# Side chains at the interface of a minibinder and a phage tail protein

A site that combines a loop, a strand surface and exposed charges poses a mixed chemical problem. Backbone groups need hydrogen-bond partners, nonpolar side chains need cover, and charged groups resist losing their water. The target here, a phage tail protein from Micromonospora (possibly a single domain of it), presented all of these to a helical minibinder of 63 residues.

Target sequence: MATLTLTKLWINHAGTGAAIAAQSAPGRTRTITTPGQVQTYAAGTRRPIAAGTRDDTYTFTLRLITTAQLDTLTSWIGQPVQIRNDRGLLLHATYFAIDTADIRGEHRYDATITAHTIGPPDEPALVL

Starting binder: MSRKEAYEYIERILEEYGMTLQNPEEMDRFMRSLRDATDAQLAQIAADIAEEVREQAEEQASQ

Computed backbone of the complex, before any changes:
């Protein structure tokens, strides 16, 4: 039996439903952080200082997207999107930056995005 | 194509091709994630999967 390997992301604007699909690089990462630091006092005691608000992020790279797809993603900066992957992830999120790299041949880009969750996740993220 | 047809197509392909989604929980999560998709999004996902099937079949045949 042939095995189909999917590594894809589907991203749509939450308000309009307009959508982009692309292959993703394999390094898709969920990260949960709280702003904070460890303070060290003169006696060597270490204590955490934390802001208390969690930031749940999903970092991914879209491979070989067109200029039109990149323009669309750029128009969605700071706006709510839904992100689906081929492993059953569904996030309601927003992103504030797109890091692009030109790829050999015109009109294609790799785009790296860190999306921040803005609502309850529909499903827990898969760890694989 | 209708929403029901697209949903059933995606489910059949993922079952038939033994995706890297071998875990029934991942399959169930993926199919549930599609329930809130618009008709256009669902059709796009079905088309993307169909194209991936063609591309990977061609790649395997060339090796």
């Amino acid at each position: 039996m042939a095995t189909l390997t999917l590594t894809k992301l589907w991203i749509n604007h939450a308000g309009t439903g307009a959508a982009i699909a692309a292959q993703s690089a394999p390094g898709r990462t969920r990260t949960i952080t709280t702003p904070g630091q460890v303070q060290t006092y003169a006696a060597g005691t270490r204590r955490p200082i934390a802001a208390g608000t969690r930031d749940d992020t999903y970092t991914f790279t879209l491979r070989l997207i067109t200029t039109a797809q990149l323009d669309t993603l750029t128009s969605w900066i700071g706006q709510p999107v839904q992100i689906r992957n081929d492993r059953g992830l569904l996030l309601h999120a927003t992103y504030f930056a797109i890091d692009t790299a030109d790829i050999r041949g015109e009109h294609r880009y790799d785009a790296t995005i860190t999306a921040h969750t803005i609502g309850p996740p529909d499903e827990p993220a898969l760890v694989l | 194509m209708s929403r029901k047809e697209a949903y059933e197509y995606i489910e059949r392909i993922l079952e038939e091709y033994g995706m890297t989604l071998q875990n029934p929980e991942e399959m169930d999560r993926f199919m549930r994630s599609l329930r809130d998709a618009t008709d256009a999004q669902l059709a796009q996902i079905a088309a993307d999967i169909a194209e991936e099937v063609r591309e990977q079949a061609e790649e395997q045949a060339s090796q």

All structures and binding effects described here were predicted by computation, and none was measured. Each variant made one substitution in the running best, which at first was the starting binder.

## Glutamate 26 to histidine

Glu26, in the binder's second helix, only grazed target Arg87. With histidine there, the variant ranked far higher and became the running best.

His26 packed against Arg87, while binder Gln22 gained a backbone hydrogen bond to target Leu4 and binder Leu34 met target Arg84. A flat ring can lie along an arginine side chain, which probably served better than an opposite charge that scarcely made contact.

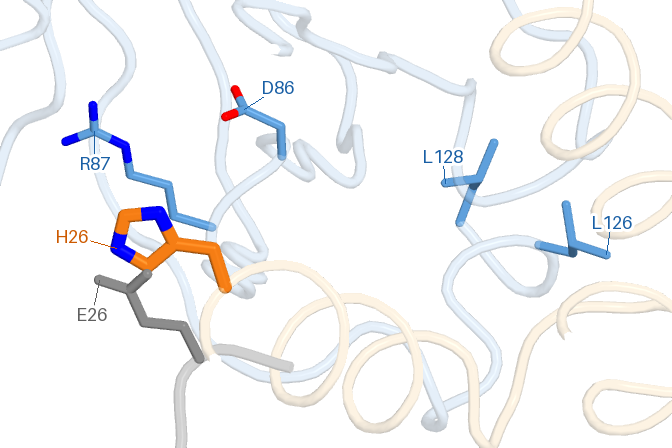
Glutamate 26 to histidine near target Asp86 and Arg87, with the old side chain gray, the new one orange and target residues blue. These views use one predicted model apiece and draw its polar contacts as dashes; the discussion ignores those that don't recur across predictions.

## Threonine 20 to aspartate

Thr20, in the loop after the binder's first helix, packed against target Met1 and formed backbone hydrogen bonds with target Ala2 and Leu4. Aspartate made predicted binding much weaker.

The variant could not be placed reliably on the target. Threonine's branched side chain favors an extended backbone, so aspartate may have undermined this strand-like pairing.

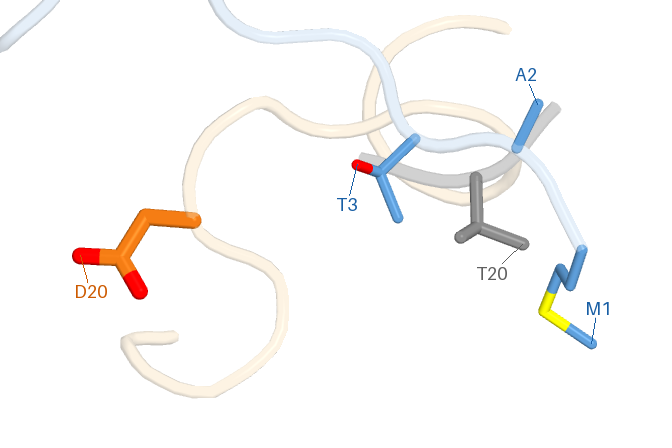
Threonine 20 to aspartate, laid onto the earlier pose beside target Met1, Ala2 and Thr3.

## Serine 33 to asparagine

Binder Ser33, in the second helix, rested against target Gly88. The asparagine variant ranked far lower.

Asn33 hydrogen-bonded to the Gly88 backbone and packed on target Leu90, but contacts along the target's N-terminus were reshuffled, with both gains and losses. Perhaps the larger side chain nudged the binder out of its fit, offsetting the new bond.

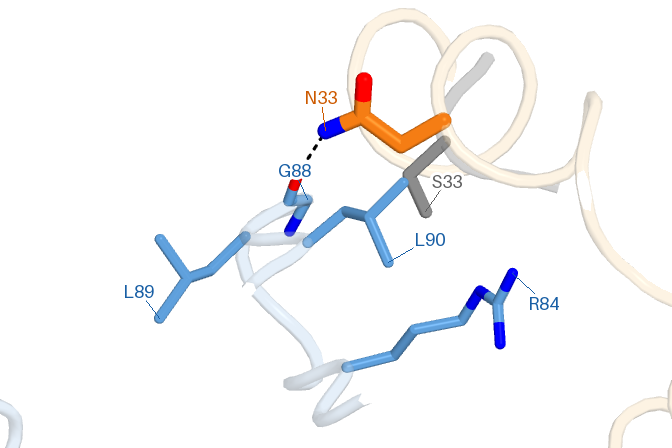
Serine 33 to asparagine among target Arg84, Gly88, Leu89 and Leu90.

## Glutamine 56 to arginine

From the binder's third helix, Gln56 packed on target Leu4 and hydrogen-bonded to the backbone of target Thr5. Predicted affinity fell sharply with arginine.

No dependable binding arrangement emerged. Glutamine's neutral amide can both donate and accept hydrogen bonds, and a longer, charged donor may have been unable to stand in for it.

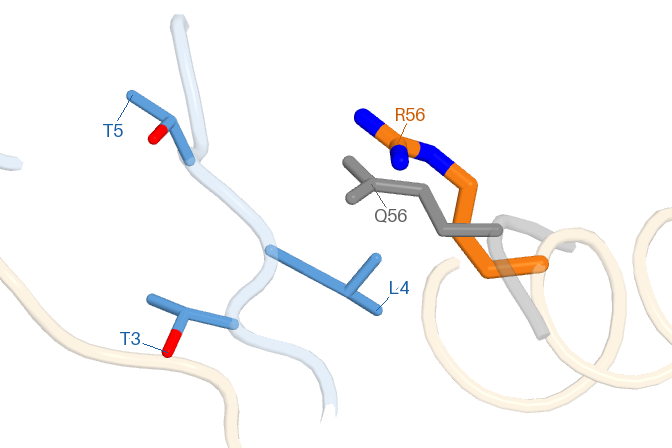
Glutamine 56 to arginine beside target Thr3, Leu4 and Thr5.

## Glycine 18 to proline

Gly18, in the binder's first loop, had only slight contact with target Ala2. Proline at this position ranked much lower.

The complex became uncertain. Glycine allows backbone angles that proline's ring forbids, so the cost plausibly came from reshaping the loop.

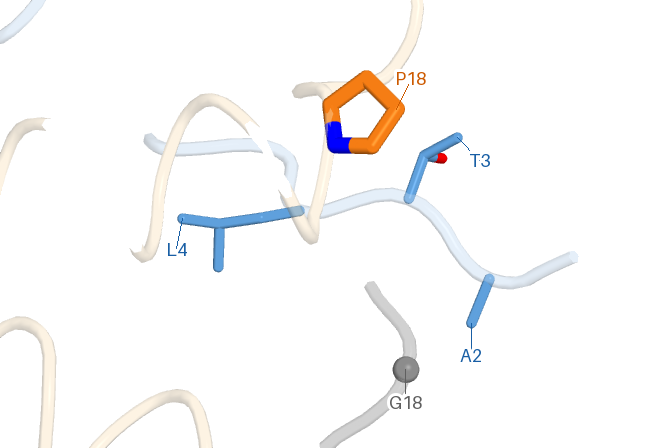
Glycine 18 to proline, overlaid on the earlier pose near target Ala2, Thr3 and Leu4.

## Methionine 19 to serine

Met19, in the same binder loop, lay against target Ala2, Thr3 and Leu4. Shortening it to serine gave far weaker predicted binding.

Ser19 hardly reached Thr3 and Leu4, and the binder shifted. Binder Tyr17 now paired with the Leu4 backbone, while binder Thr20 lost its backbone bonds. Methionine's nonpolar bulk had apparently helped hold the loop in register.

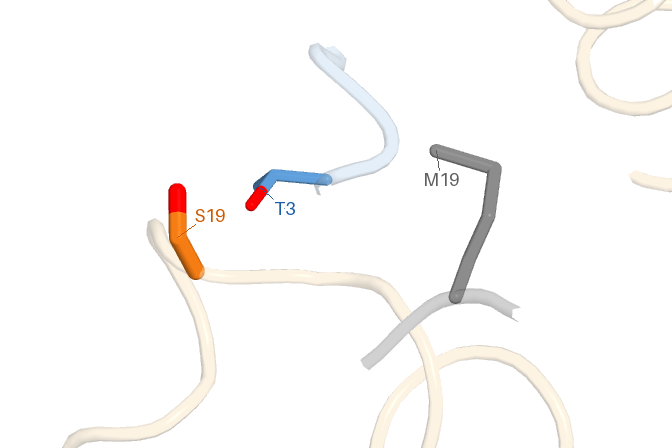
Methionine 19 to serine near target Thr3, with the old binder laid onto the new pose.

## Leucine 34 to histidine

Leu34, in the loop after the binder's second helix, packed on target Arg84. Histidine lowered the predicted affinity greatly.

His34 still touched Arg84, but contacts shifted elsewhere, and the losses included binder Phe30 against target Asn85 and binder Asp48 against target Trp10. A more polar side chain may have disturbed how the binder's helices sat together.

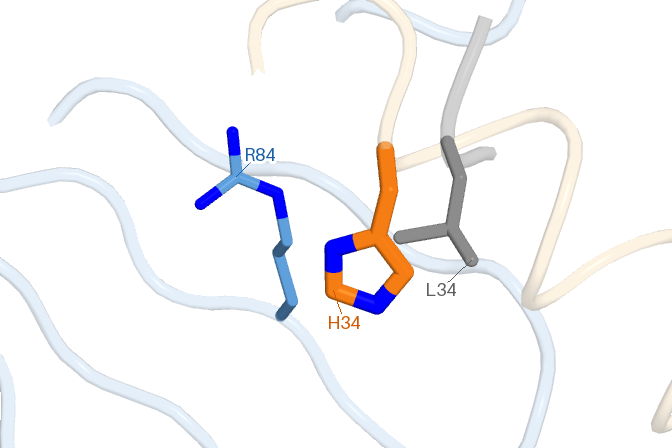
Leucine 34 to histidine next to target Arg84.

## Glutamine 22 to methionine

Binder Gln22, a loop residue, hydrogen-bonded to target Thr3, paired with the backbone of target Leu4 and packed on target Thr5. The methionine variant ranked far below the running best.

Its position on the target was unresolved. Methionine is similar in length but lacks the amide, suggesting that polarity mattered beside these threonines.

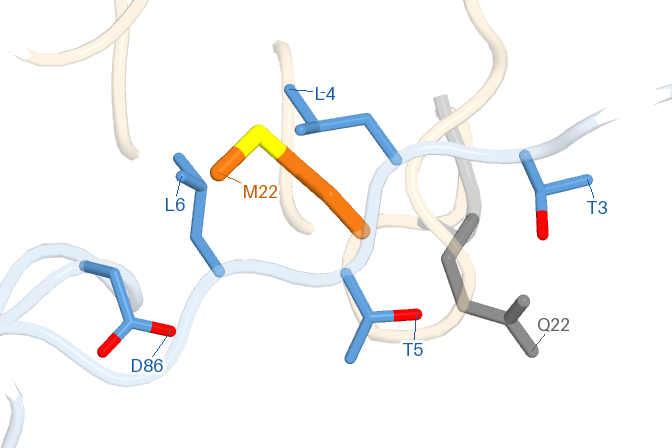
Glutamine 22 to methionine, laid onto the earlier pose near target Thr3 through Leu6 and Asp86.

## Methionine 27 to tryptophan

Met27, in the binder's second helix, just brushed target Leu6. With tryptophan, predicted binding was weaker.

Trp27 made no consistent target contact. Binder Arg35 gained a salt bridge to target Glu123, while binder Leu34 left target Arg84. The large ring may have strained the binder's own packing without adding to the interface.

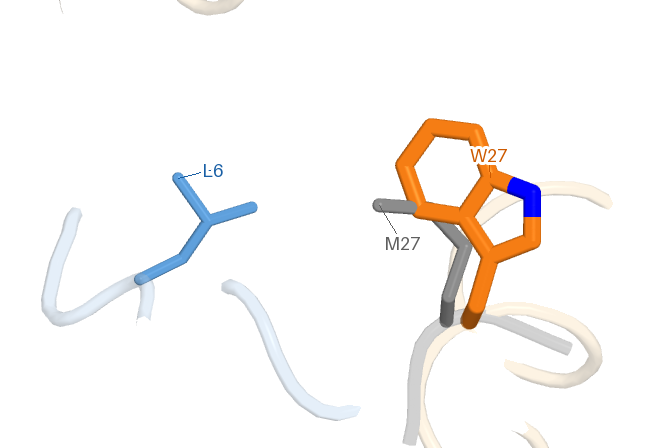
Methionine 27 to tryptophan near target Leu6.

## Phenylalanine 30 to asparagine

Phe30 projected from the binder's second helix onto target Trp10, Asn85 and Asp86. Asparagine brought a large drop in predicted affinity.

No credible complex was obtained. A small polar amide probably could not replace the broad nonpolar surface that had covered this patch.

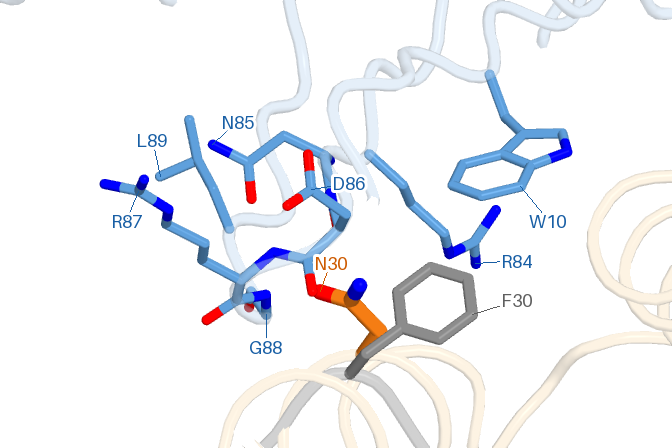
Phenylalanine 30 to asparagine, overlaid on the earlier pose near target Trp10 and Arg84 through Leu89.

## Alanine 37 to leucine

Ala37, in the loop before the binder's third helix, scarcely reached target Arg84. The leucine variant ranked higher and was carried forward as the running best.

Leu37 packed on Arg84 as binder Leu34 drew away from it, and binder Asp48 lost its packing on target Trp10. Binder Arg35 gained a backbone hydrogen bond to Arg84, and binder Gln41 bonded to the backbone of target Gly17. Leucine's reach likely let it cover the nonpolar part of the arginine side chain.

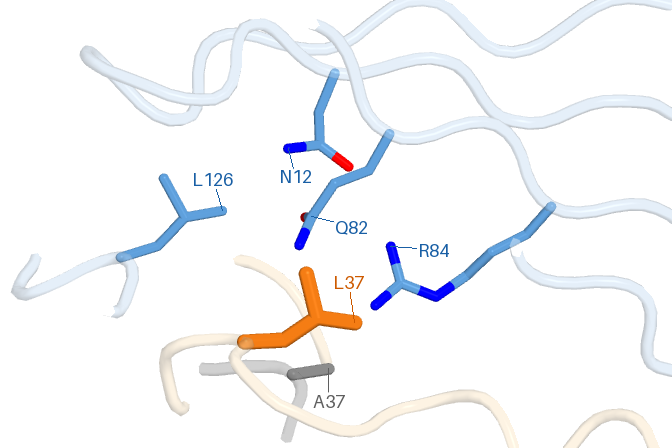
Alanine 37 to leucine near target Asn12, Gln82, Arg84 and Leu126.

## Aspartate 48 to serine

Asp48, in the binder's third helix, hydrogen-bonded to target Trp10. Predicted affinity was lower with serine.

Ser48 kept that bond, so the contacts did not explain the decline. Losing a negative charge near target Lys8 was one possible cause.

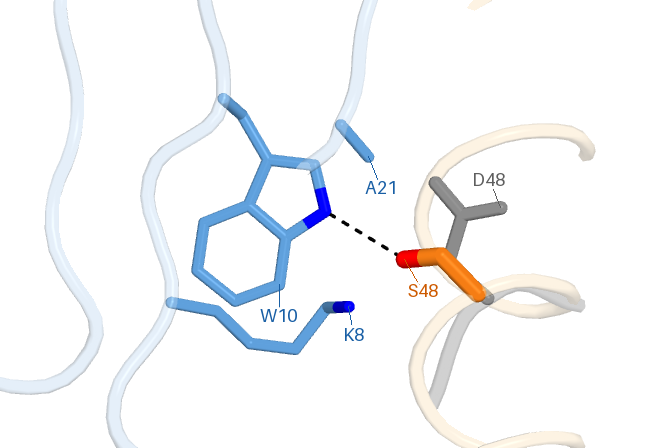
Aspartate 48 to serine beside target Lys8, Trp10 and Ala21.

## Glutamine 56 to valine

In the running best, binder Gln56 hydrogen-bonded to the backbone of target Thr5. Valine ranked far lower.

As with arginine, the binder found no reliable placement. Valine's side chain cannot hydrogen-bond and is poorly suited to helices. Together, the two variants suggested a need for glutamine's particular reach and neutral amide.

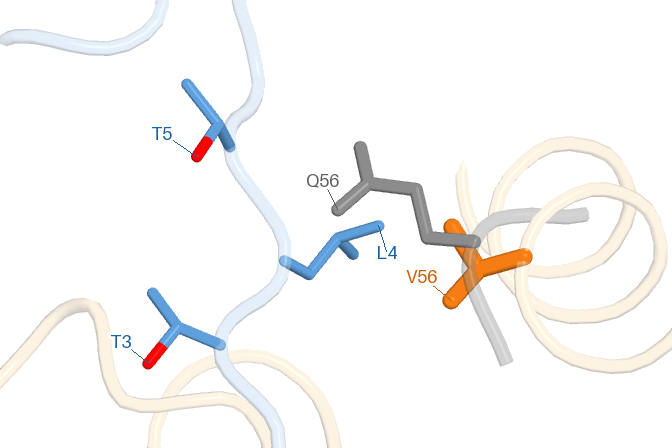
Glutamine 56 to valine beside target Thr3, Leu4 and Thr5.

## Leucine 34 to glutamate

Binder Leu34 by now made only marginal contact with target Arg84. Replacing it with glutamate left predicted binding far weaker.

The binding mode became uncertain, despite the opposite charge nearby. Since histidine had also done poorly, leucine's nonpolar character may have mattered chiefly to the binder's own structure.

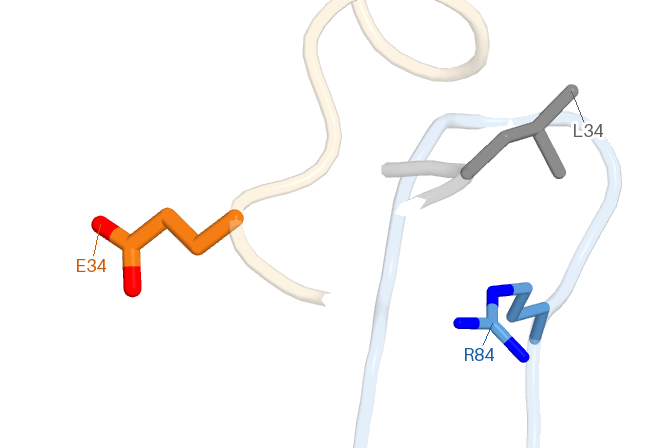
Leucine 34 to glutamate, laid onto the earlier pose near target Arg84.

## Phenylalanine 30 to leucine

Binder Phe30 still spanned target Trp10, Asn85 and Asp86. The leucine variant ranked lower.

Leu30 retained only the Trp10 contact. The penalty was milder than with asparagine, consistent with nonpolar character doing part of the job and the ring's breadth doing the rest.

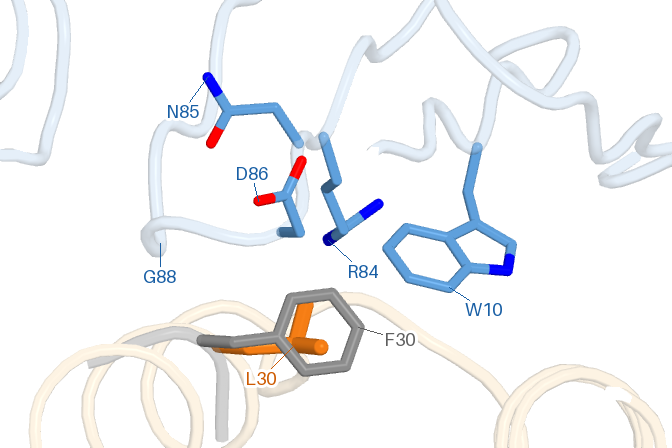
Phenylalanine 30 to leucine near target Trp10, Arg84, Asn85, Asp86 and Gly88.

## Valine 53 to methionine

Val53, in the binder's third helix, packed against target Leu4. Methionine made the predicted affinity much lower.

The variant had no well-defined position on the target. Both side chains are nonpolar, so the longer one may simply have crowded the space around Leu4.

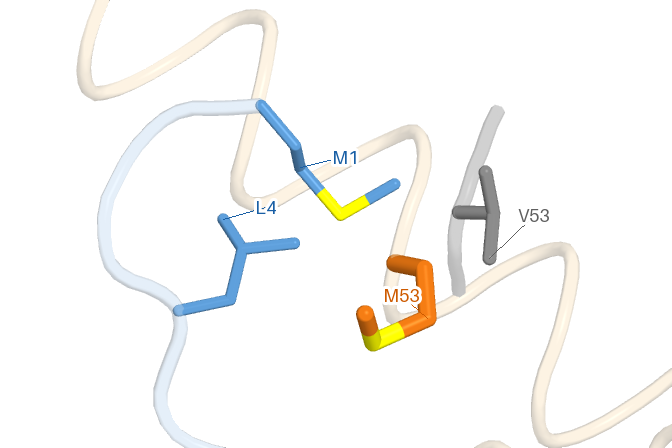
Valine 53 to methionine beside target Met1 and Leu4.

## Histidine 26 to tyrosine

Binder His26 lay against target Arg87. With tyrosine, the ranking was essentially unchanged, and histidine stayed in the running best.

Tyr26 packed on the same arginine. This supported the inference that a flat ring mattered more here than histidine's specific chemistry.

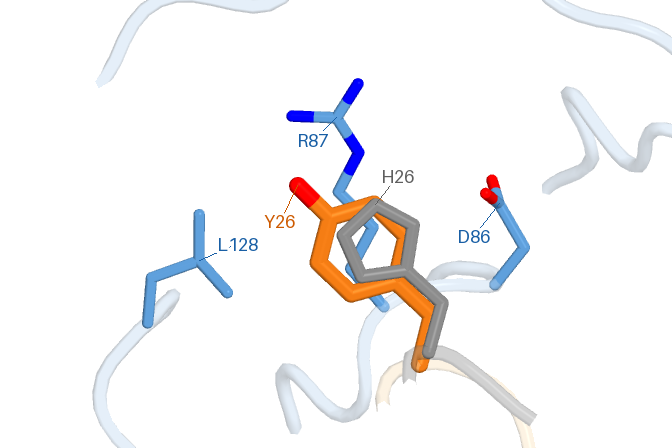
Histidine 26 to tyrosine near target Asp86, Arg87 and Leu128.

## Glutamine 44 to phenylalanine

Gln44, in the binder's third helix, had no persistent contact with the target. Phenylalanine gave stronger predicted binding, and this variant became the running best.

Phe44 packed across target Ala19, Ile20 and Ala21. Binder Asp48 gained a salt bridge to target Lys8 and contact with Ala21, while binder Phe30 lost target Asn85 and binder Glu52 lost target Leu4. The ring probably helped by covering a nonpolar stretch of strand that glutamine had left open.

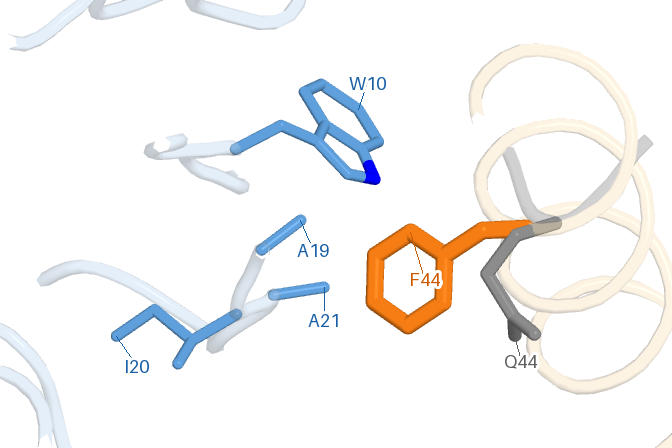
Glutamine 44 to phenylalanine near target Trp10, Ala19, Ile20 and Ala21.

## The resulting design

The best design overall combined glutamate 26 to histidine, alanine 37 to leucine and glutamine 44 to phenylalanine. It ranked far higher than the starting binder, and its interface was predicted with confidence.

Final binder: MSRKEAYEYIERILEEYGMTLQNPEHMDRFMRSLRDLTDAQLAFIAADIAEEVREQAEEQASQ

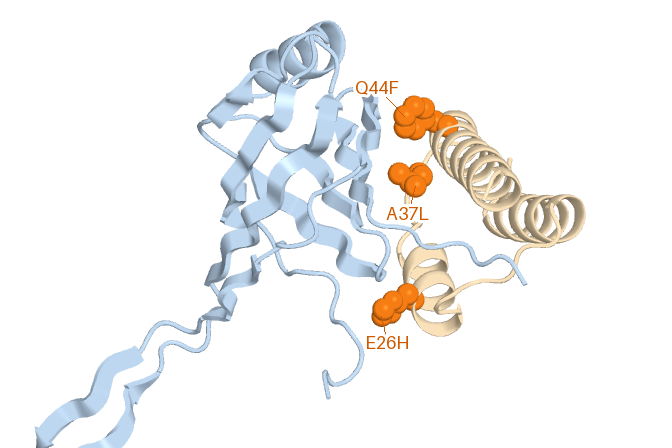
The whole final complex, with the target pale blue, the binder pale orange and the side chains that differ from the start as orange spheres.

## What this target wants from a binder

At the target's N-terminal loop, the predictions favored backbone pairing through binder Thr20 and Gln22, supported by flexible Gly18 and nonpolar Met19. They also favored compact binder Val53 against target Leu4 and the amide of binder Gln56 at the target Thr5 backbone.

Elsewhere, they favored broad packing: binder Phe30 on target Trp10, a histidine or tyrosine ring at binder position 26 on target Arg87, binder Leu37 on target Arg84, and binder Phe44 across target Ala19 to Ala21. Acidic binder Asp48 was preferred to serine near target Lys8.

The changes to avoid, by these predictions, were extra bulk at binder positions 27, 33 and 53, smaller or polar replacements at 19 and 30, polar residues at 34, proline at 18, aspartate at 20, and loss of the amides at 22 and 56. Each retained substitution had put a ring or nonpolar side chain where the original barely reached the target, if at all, and had left the backbone pairing in place.